User: How does an antibody grip a helical surface where isoleucines and leucines sit right beside arginine, lysine and glutamates? Greasy side chains need packing, yet every charge buried without a partner is costly. The target is a CARD domain-containing protein from Ovalentaria, and I have a starting Fv.

Target: MDKITEHKVELIDCLRADLFILQHVHAKSMVTDRQYQNLKHASPPDETVIKLIDQVIRKGEETCVQFLQVLKDPEVLKTYPKLKKILNIES
Starting VH and VL: VH: QVQLVQSGAEVQKPGASVKVSCKASGYTFTDYSMNWVRQATGQGLEWMGWMYPDDGETGYAQKFQGRVTLTRNTSISTAYMELTSLRSEDTAVYYCATEVLTDFLSGKFRPYWGQGTLVTVSS VL: DIQLTQSPSSLSASVGDSVTITCRASQGIGNFLAWYQQRPGKVPEVLIYAASNLQSGVPSRFSGSGSGTDFTLTISSLQPEDVATYYCQKSVQGTKTFGQGTRLEIK

Folding the sequences together gives this model.
């Protein structure tokens, strides 16, 4: 279904503005130190976010659920306020 | 429609090797890991490992480390499982299986299984 | 590796009964547990994913519960077509593990 592609594009557009998400993903041990450094040095920011999301999806359900929980962290929602609408968070 | 179609039954002698193929269609082959699972007659399901088709990265169950090799050919959307140094205990049905993302915002995946390939190891 | 232990190994019940199968993980796995049904001579099919979510097309008499280390599959109002072996499966830490299976028969 193309819904997955649509949500992926929305998330990329939201997250590309700031690398803050990488710090949270790294702090939650969802990536290794080397994976973090590789993502941090990717350019441009759109490519960095694409690589992050692709890495999350390839790792399967557990990692996808962990990533979605990171996106719902209050500090992350503060940095990326559009996430509330993308993730259908009511408040 | 997601489909995984496996190669036909094999008969091998102890000490030989076998290579089973799994052709994927109905989804983007390179986006999702392919898993291999076996089941000896009257026995339970036993996970062997995963392979990610985009870059060929693999992870193997400890029991099979050193005897199983998982590969692919992305141009024909086909995954392969090779098991070496065959023993009679390796007689089983071998399945390929994948999990395809169906809802990104909930992290929901749906599993799909091949039809199975009987490998018989007999002296 | 995380081990999954199912109970019972086999059971026999009558049409209309409610039956319960349990799966215990050796370490916490959150809710990343699936239940599979394998009818005689068929490939395994998923019934329940993420511990409690019914797969599309699966009858509502199947339900799952639990989190962490203890999980339960319940079949209410058992039907003749429910004769199968049932497996729990976890997918955590980059690996998959199946329980040893529970064989269900109709007496």
């Amino acid at each position: 279904m193309d819904k997955i592609t649509e949500h992926k594009v929305e998330l990329i557009d939201c997250l590309r503005a700031d690398l803050f998400i990488l710090q949270h993903v790294h702090a939650k041990s969802m990536v290794t130190d080397r994976q973090y450094q590789n993502l941090k040095h990717a350019s441009p920011p759109d490519e960095t976010v694409i690589k992050l999301i692709d890495q999350v999806i390839r790792k399967g359900e557990e990692t996808c659920v962990q990533f979605l929980q990171v996106l719902k962290d209050p500090e992350v929602l503060k940095t990326y306020p559009k996430l509330k609408k993308i993730l259908n968070i009511e408040s | 429609q997601v489909q995984l179609v496996q190669s036909g039954a094999e008969v091998q002698k102890p000490g030989a090797s076998v290579k089973v193929s799994c052709k994927a269609s109905g989804y983007t082959f390179t986006d999702y890991s392919m898993n291999w699972v076996r089941q000896a007659t009257g026995q339970g399901l036993e996970w062997m490992g995963w392979m990610y088709p985009d870059d060929g990265e693999t992870g193997y169950a400890q029991k099979f480390q050193g005897r199983v090799t998982l590969t692919r050919n992305t141009s024909i959307s086909t995954a392969y499982m090779e098991l070496t140094s065959l023993r009679s205990e390796d007689t089983a049905v071998y399945y390929c299986a994948t999990e395809v993302l169906t809802d990104f915002l909930s992290g929901k995946f749906r599993p799909y299984w091949g039809q199975g390939t009987l490998v018989t190891v007999s002296s | 590796d995380i081990q999954l232990t199912q109970s019972p190994s086999s059971l026999s019940a009558s049409v209309g009964d409610s039956v319960t199968i349990t799966c215990r993980a050796s370490q916490g796995i959150g809710n990343f547990l699936a239940w599979y049904q394998q009818r005689p001579g068929k490939v395994p099919e998923v019934l329940i994913y993420a511990a409690s979510n019914l797969q599309s097309g699966v009858p509502s008499r199947f339900s799952g519960s639990g989190s962490g280390t203890d999980f339960t599959l319940t079949i209410s109002s058992l039907q003749p077509e429910d004769v199968a072996t049932y497996y729990c499966q976890k997918s955590v830490q980059g690996t998959k593990t199946f329980g040893q299976g529970t064989r269900l028969e109709i007496k």

What holds this complex together at the outset?

Expert: Mostly the VH, in the model. In CDR-H3, Leu101 packs against target Ile4 and Ile57, Phe104 against target Leu11, Ile53 and Ile57, Leu105 against target His7, and Phe109 against target Gly60, Glu61 and Cys64. In CDR-H2, Asp55 and Glu57 form salt bridges with target Arg58, which Tyr52 also packs on; Tyr32 in CDR-H1 covers target Ile57. From the VL, Phe32 packs on target Glu61, Glu62 and Val65, Val92 packs on target Glu62, and Gln93 hydrogen-bonds to Glu62 through its backbone. Numbering is sequential along each chain. These structures are computed, and so is every ranking below, which reflects how good the modelled interface looks; nothing here is measured.

User: Start with CDR-H3. What does the swap of VH aspartate 103 to histidine do?

Expert: It ranks worse, so the parent sequence stays as it is. Asp103 only grazes target Ile4, and with His103 the model finds no binding pose it trusts. The swap removes a negative charge and adds a ring, but such a slight contact doesn't explain the drop.

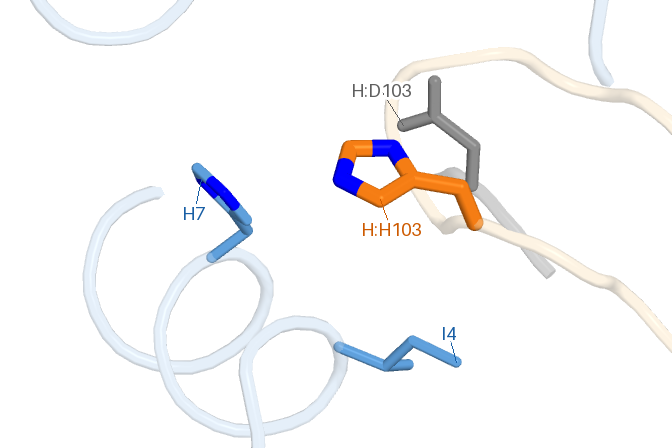
VH aspartate 103 (gray) to histidine (orange), with target Ile4 and His7 in blue. In every panel, a dashed line is a polar contact in that particular model; the text counts only contacts that most of the models share.

User: Next in the same loop, VH leucine 101 to tryptophan?

Expert: This one ranks far worse and is dropped. Leu101 packs on target Ile4 and Ile57; with Trp101, no reliable pose emerges. Tryptophan is just as willing to sit on greasy residues, so the likelier trouble is its size.

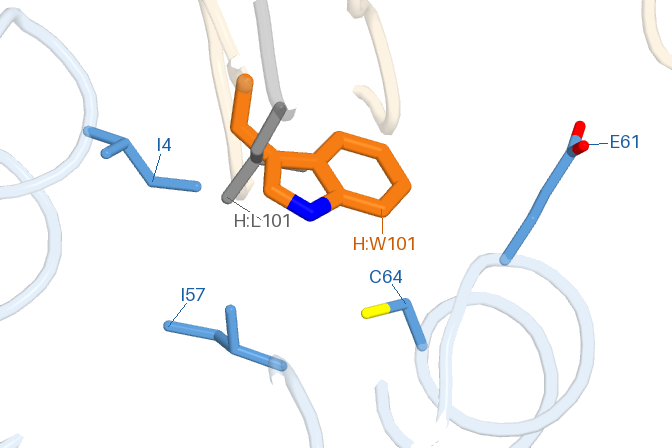
VH leucine 101 to tryptophan, with target Ile4, Ile57, Glu61 and Cys64.

User: Over in CDR-H2, how about VH aspartate 55 to phenylalanine?

Expert: Far worse again, and Asp55 stays. It forms a salt bridge with target Arg58, which an uncharged phenylalanine cannot make. Losing that pairing probably matters, though the model gives no dependable pose for Phe55 to confirm it.

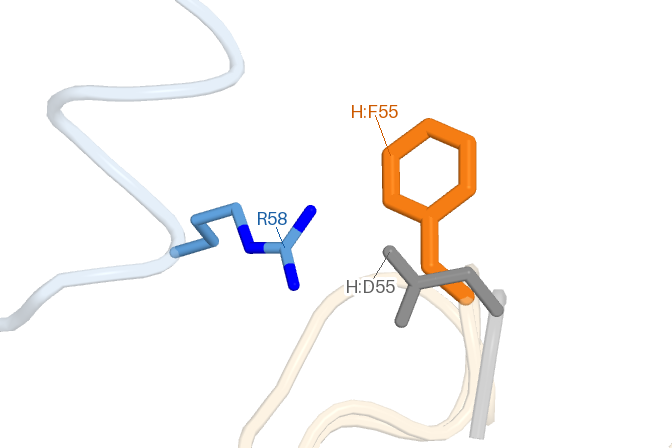
VH aspartate 55 to phenylalanine, laid onto the earlier design's pose, with target Arg58.

User: On the light chain, VL glutamine 93 to tyrosine, in CDR-L3?

Expert: That ranks far worse, leaving the parent sequence unchanged. Gln93 hydrogen-bonds to target Glu62 through its backbone, which tyrosine also has. The bulky ring is therefore the more likely problem, but the prediction settles on no pose that would show it.

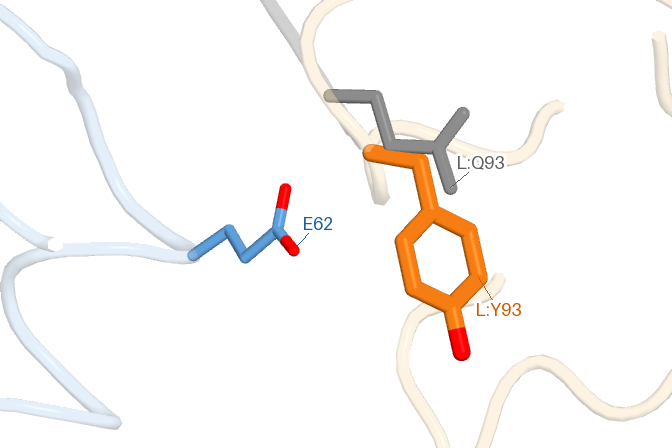
VL glutamine 93 to tyrosine, with target Glu62.

User: Back to CDR-H3: VH leucine 105 to proline?

Expert: It ranks far worse and isn't kept. Leu105 packs on target His7, while the Pro105 variant has no trustworthy pose. Proline is smaller and stiffens the backbone, so both the packing and the loop's shape may suffer.

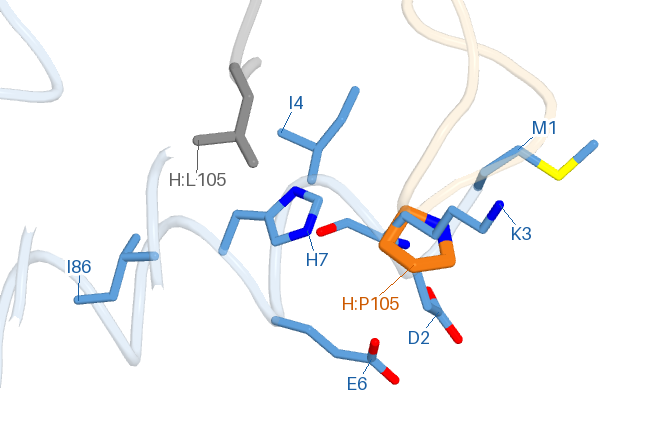
VH leucine 105 to proline, laid onto the earlier design's pose, with target Met1, Asp2, Lys3, Ile4, Glu6, His7 and Ile86.

User: And its neighbor, VH serine 106 to arginine?

Expert: This swap ranks better, and Arg106 joins the parent sequence. Its own contacts hardly explain why: serine and arginine alike lie only lightly against target Val65 and Leu68. The visible change is next door, where VH Phe104 now also packs on target Lys8. Whether that accounts for the gain is unclear.

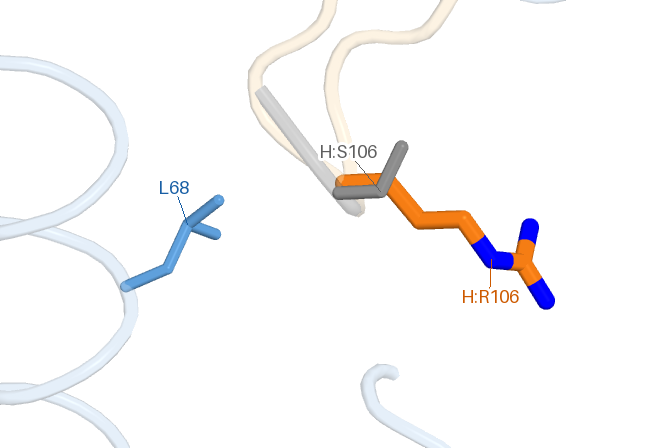
VH serine 106 to arginine, with target Leu68.

User: With Arg106 in place, what about VH phenylalanine 109 to tyrosine?

Expert: It ranks far worse, so Phe109 remains. That ring packs on target Gly60, Glu61 and Cys64. Tyrosine keeps the ring and adds a polar hydroxyl, which this packed spot may not accommodate; without a confident pose, that remains a guess.

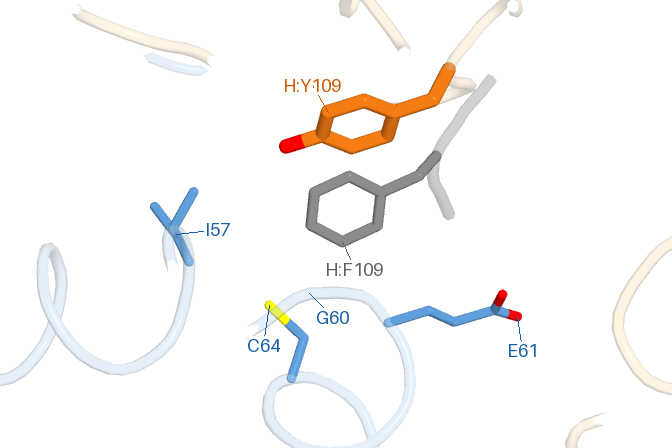
VH phenylalanine 109 to tyrosine, laid onto the earlier design's pose, with target Ile57, Gly60, Glu61 and Cys64.

User: In CDR-L3, VL serine 91 to lysine?

Expert: Better, and Lys91 is carried forward alongside Arg106. Ser91 makes only a glancing contact with target Glu62, whereas Lys91 forms a salt bridge with target Glu61. Pairing opposite charges is a plausible source of the gain. The new model also has a blemish: VH Glu99 now lies near target Glu61, negative beside negative.

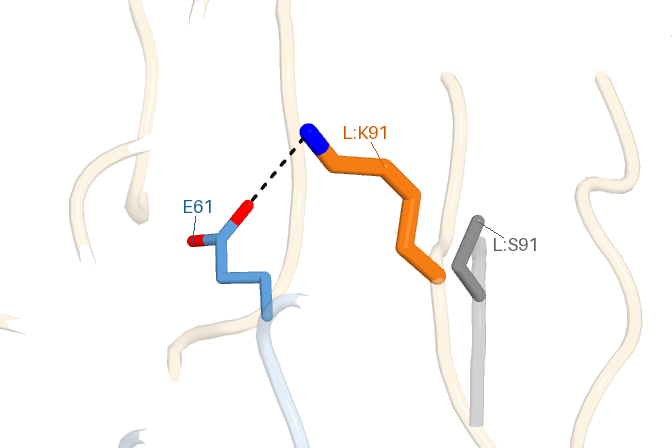
VL serine 91 to lysine, with target Glu61.

User: Now VH glycine 107 to leucine, again in CDR-H3?

Expert: That ranks far worse and is set aside. Gly107 lies lightly against target Glu61, Cys64, Val65 and Leu68. Leucine could in principle enjoy the greasy members of that group, but the model loses its confident pose. Probably there is little room for a side chain where glycine has none.

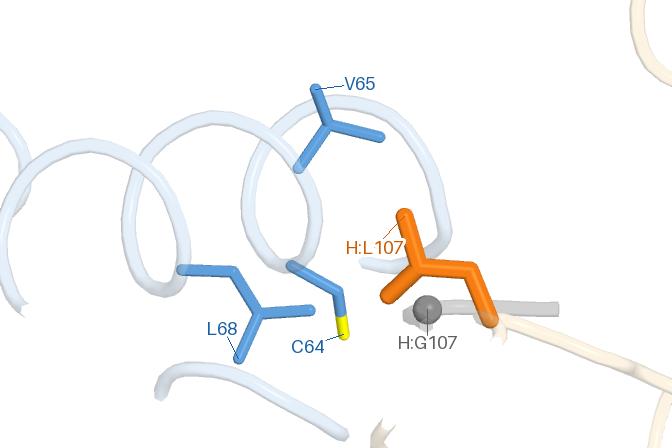
VH glycine 107 to leucine, with target Cys64, Val65 and Leu68.

User: Returning to VL position 93, glutamine to asparagine?

Expert: It ranks about the same, so there is no reason to replace Gln93. The backbone hydrogen bond to target Glu62 survives with Asn93. Asparagine is a close, slightly smaller relative of glutamine, which fits the idea that this position tolerates a compact polar side chain better than tyrosine's bulk.

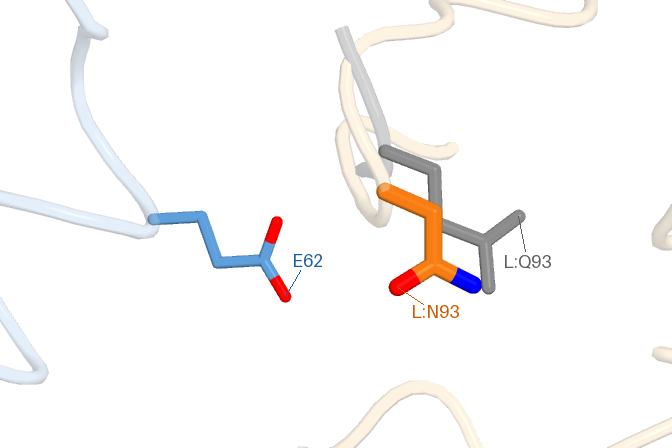
VL glutamine 93 to asparagine, with target Glu62.

User: In CDR-H2, VH glutamate 57 to glutamine?

Expert: No real difference in ranking, and the parent sequence keeps Glu57. Its salt bridge with target Arg58 becomes a hydrogen bond from the neutral Gln57. The full charge seems dispensable here, perhaps because Asp55 still offers Arg58 a negative partner.

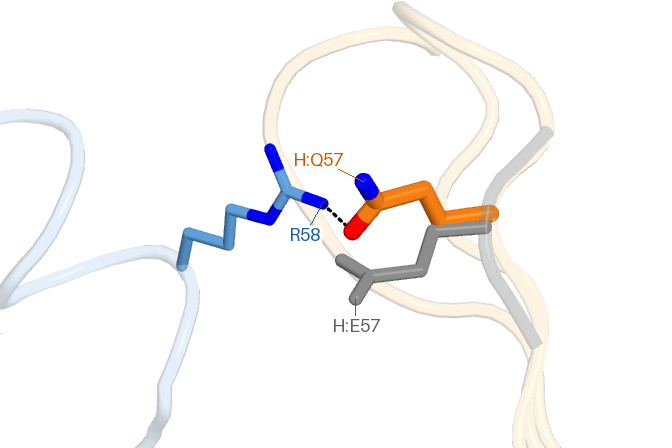
VH glutamate 57 to glutamine, with target Arg58.

User: VL phenylalanine 32 to methionine, in CDR-L1?

Expert: This step ranks worse, and Phe32 stays. Both side chains pack on the same target residues, Glu61, Glu62 and Val65, so the list of contacts doesn't separate them. Methionine does lack a flat aromatic ring, which may make its packing less effective.

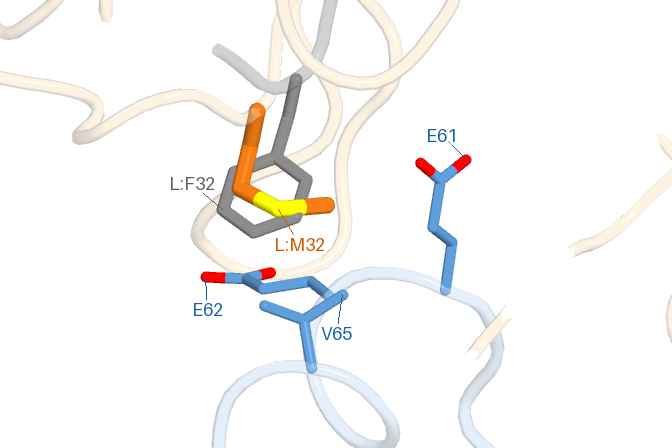
VL phenylalanine 32 to methionine, with target Glu61, Glu62 and Val65.

User: What if VH phenylalanine 104 in CDR-H3 becomes glutamate?

Expert: It ranks far worse and goes no further. In the current parent sequence, Phe104 packs on target His7, Lys8, Leu11, Ile53 and Ile57. Lys8 might welcome a negative charge, but the leucine and isoleucines would not, and that probably outweighs it. No pose is reliable enough to check.

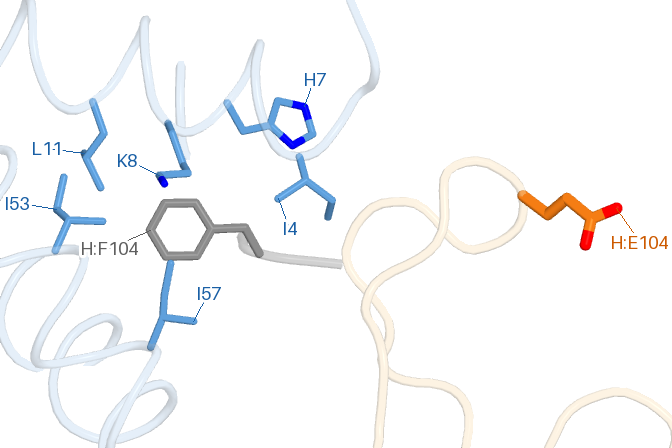
VH phenylalanine 104 to glutamate, laid onto the earlier design's pose, with target Ile4, His7, Lys8, Leu11, Ile53 and Ile57.

User: VH threonine 102 to leucine, two positions earlier?

Expert: Worse, so Thr102 is retained. Residue 102 merely brushes target Ile4 either way; the changes lie around it. VH Tyr32 gains packing on target Ile57, while VH Phe104 picks up target Phe67 but gives up His7 and Lys8. That shift in Phe104 may be the cost, though the contacts don't prove it.

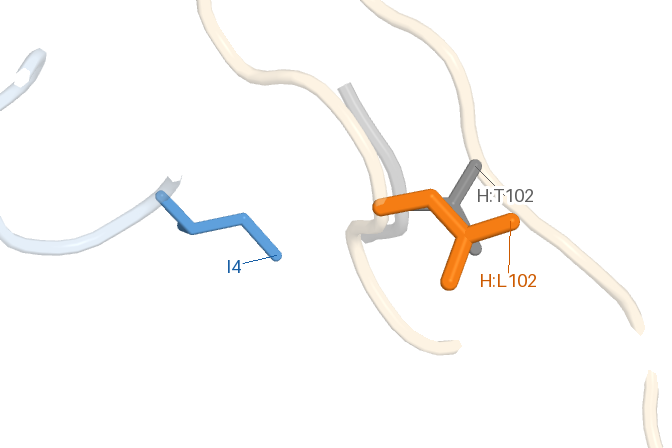
VH threonine 102 to leucine, with target Ile4.

User: At VL position 91, lysine to arginine?

Expert: It ranks worse, and Lys91 holds its place. Arg91 keeps the salt bridge with target Glu61, and VH Glu99 no longer crowds that same glutamate. On contacts alone this should look no poorer, so they leave the result unexplained. Matching the charge is evidently not the whole story at this position.

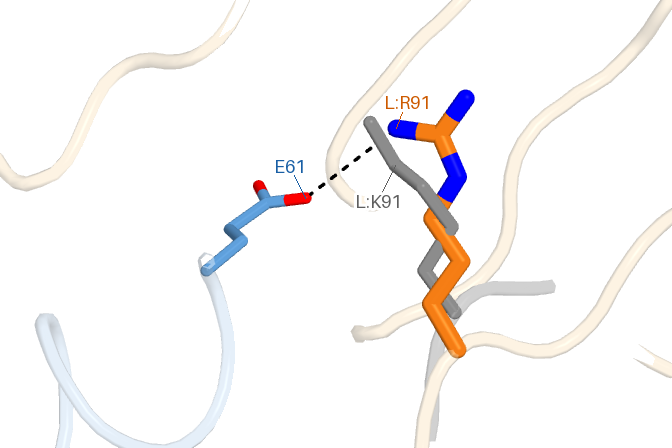
VL lysine 91 to arginine, with target Glu61.

User: Position 104 of the VH once more, phenylalanine to leucine this time?

Expert: This ranks better, and Leu104 enters the parent sequence with Arg106 and VL Lys91. It still packs on target His7, Lys8, Leu11 and Ile57, giving up only Ile53. Meanwhile, neighboring VH Leu105 gains packing on target Leu11 and Leu87. A likely reading is that the smaller side chain stays greasy while letting its neighbor settle in more fully.

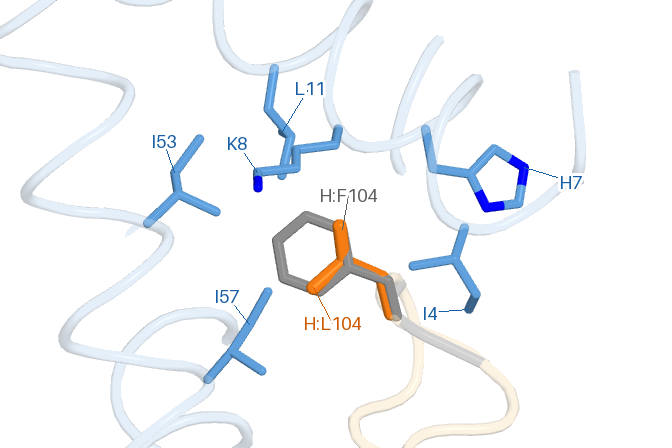
VH phenylalanine 104 to leucine, with target Ile4, His7, Lys8, Leu11, Ile53 and Ile57.

User: And VH aspartate 55 to arginine, back in CDR-H2?

Expert: Far worse, so the aspartate is kept. Its salt bridge with target Arg58 would give way to two positive charges facing each other, and repulsion is the probable reason. As with Phe55, no convincing pose is predicted.

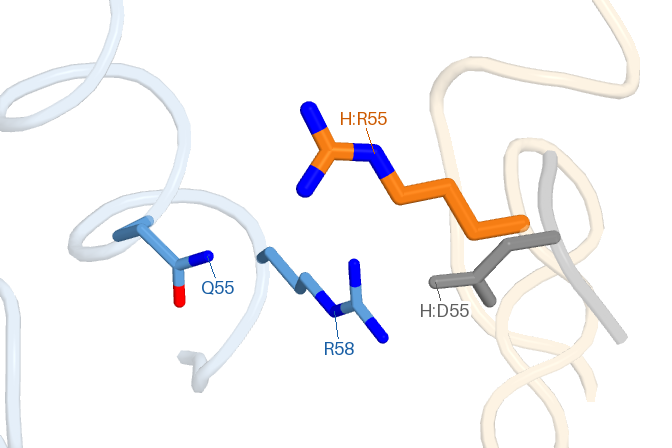
VH aspartate 55 to arginine, laid onto the earlier design's pose, with target Gln55 and Arg58.

User: VL valine 92 to proline, in CDR-L3?

Expert: It ranks far worse, and Val92 stays. Valine packs on target Glu62; Pro92 makes only a faint contact there. Proline's rigid backbone may pull this stretch of the loop away from the target.

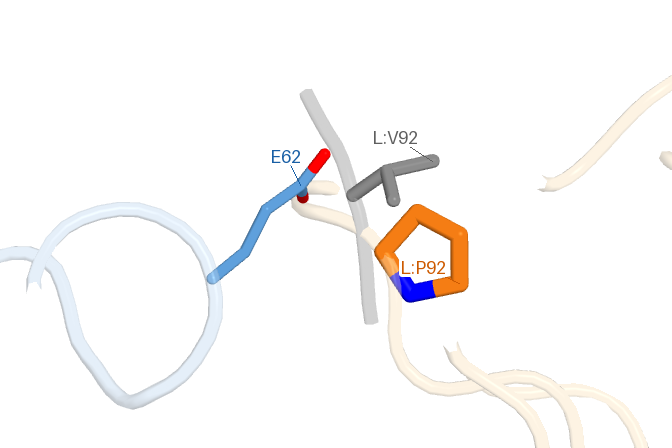
VL valine 92 to proline, with target Glu62.

User: Which sequence is the overall best, then, and how does it compare with the start?

Expert: The parent sequence as it now stands, with three swaps: VH serine 106 to arginine, VL serine 91 to lysine and VH phenylalanine 104 to leucine. It ranks far better than the start, and its interface is predicted with confidence.

Final VH and VL: VH: QVQLVQSGAEVQKPGASVKVSCKASGYTFTDYSMNWVRQATGQGLEWMGWMYPDDGETGYAQKFQGRVTLTRNTSISTAYMELTSLRSEDTAVYYCATEVLTDLLRGKFRPYWGQGTLVTVSS VL: DIQLTQSPSSLSASVGDSVTITCRASQGIGNFLAWYQQRPGKVPEVLIYAASNLQSGVPSRFSGSGSGTDFTLTISSLQPEDVATYYCQKKVQGTKTFGQGTRLEIK

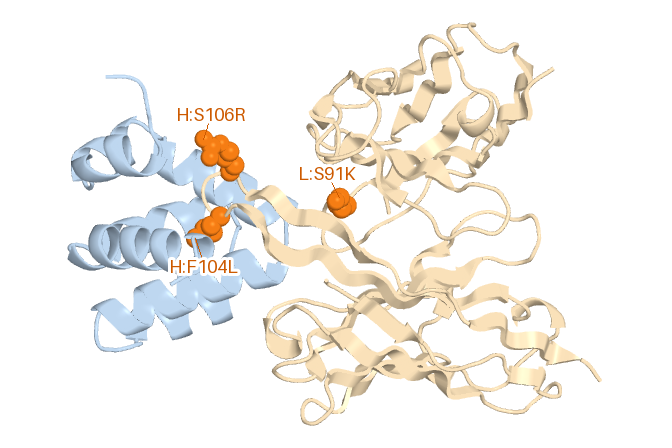
The whole final complex, target in pale blue and binder in pale orange, with the side chains that differ from the start as orange spheres.

User: So what does this target want from a binder?

Expert: The predictions favor a greasy CDR-H3 core of moderate size. Leucine suits VH 101, where tryptophan fares far worse, and VH 104, where it beats phenylalanine and glutamate fails badly. Leu105 reaches target His7, Leu11, Ile86 and Leu87 in the final model, and proline is a poor substitute. VH 109 wants phenylalanine without tyrosine's hydroxyl, and VH 107 is best left as glycine.

Around that core, charges should find opposite partners. Target Arg58 calls for an acid at VH 55, since neither phenylalanine nor arginine works there, while VH 57 accepts glutamate or glutamine. Target Glu61 favors lysine at VL 91 over serine, and over arginine for reasons the contacts don't reveal. VH Glu99 still sits close to that glutamate, an apparent flaw that no step tests.

On the VL side, the models prefer phenylalanine at 32, valine rather than proline at 92, and a compact polar residue at 93, where glutamine and asparagine are equivalent but tyrosine is not. Arginine at VH 106 helps without a clear cause, and swaps at VH 102 and 103 hurt despite slight contacts, so a residue that hardly meets the target can still matter. Whether any of these designs binds in reality remains unknown.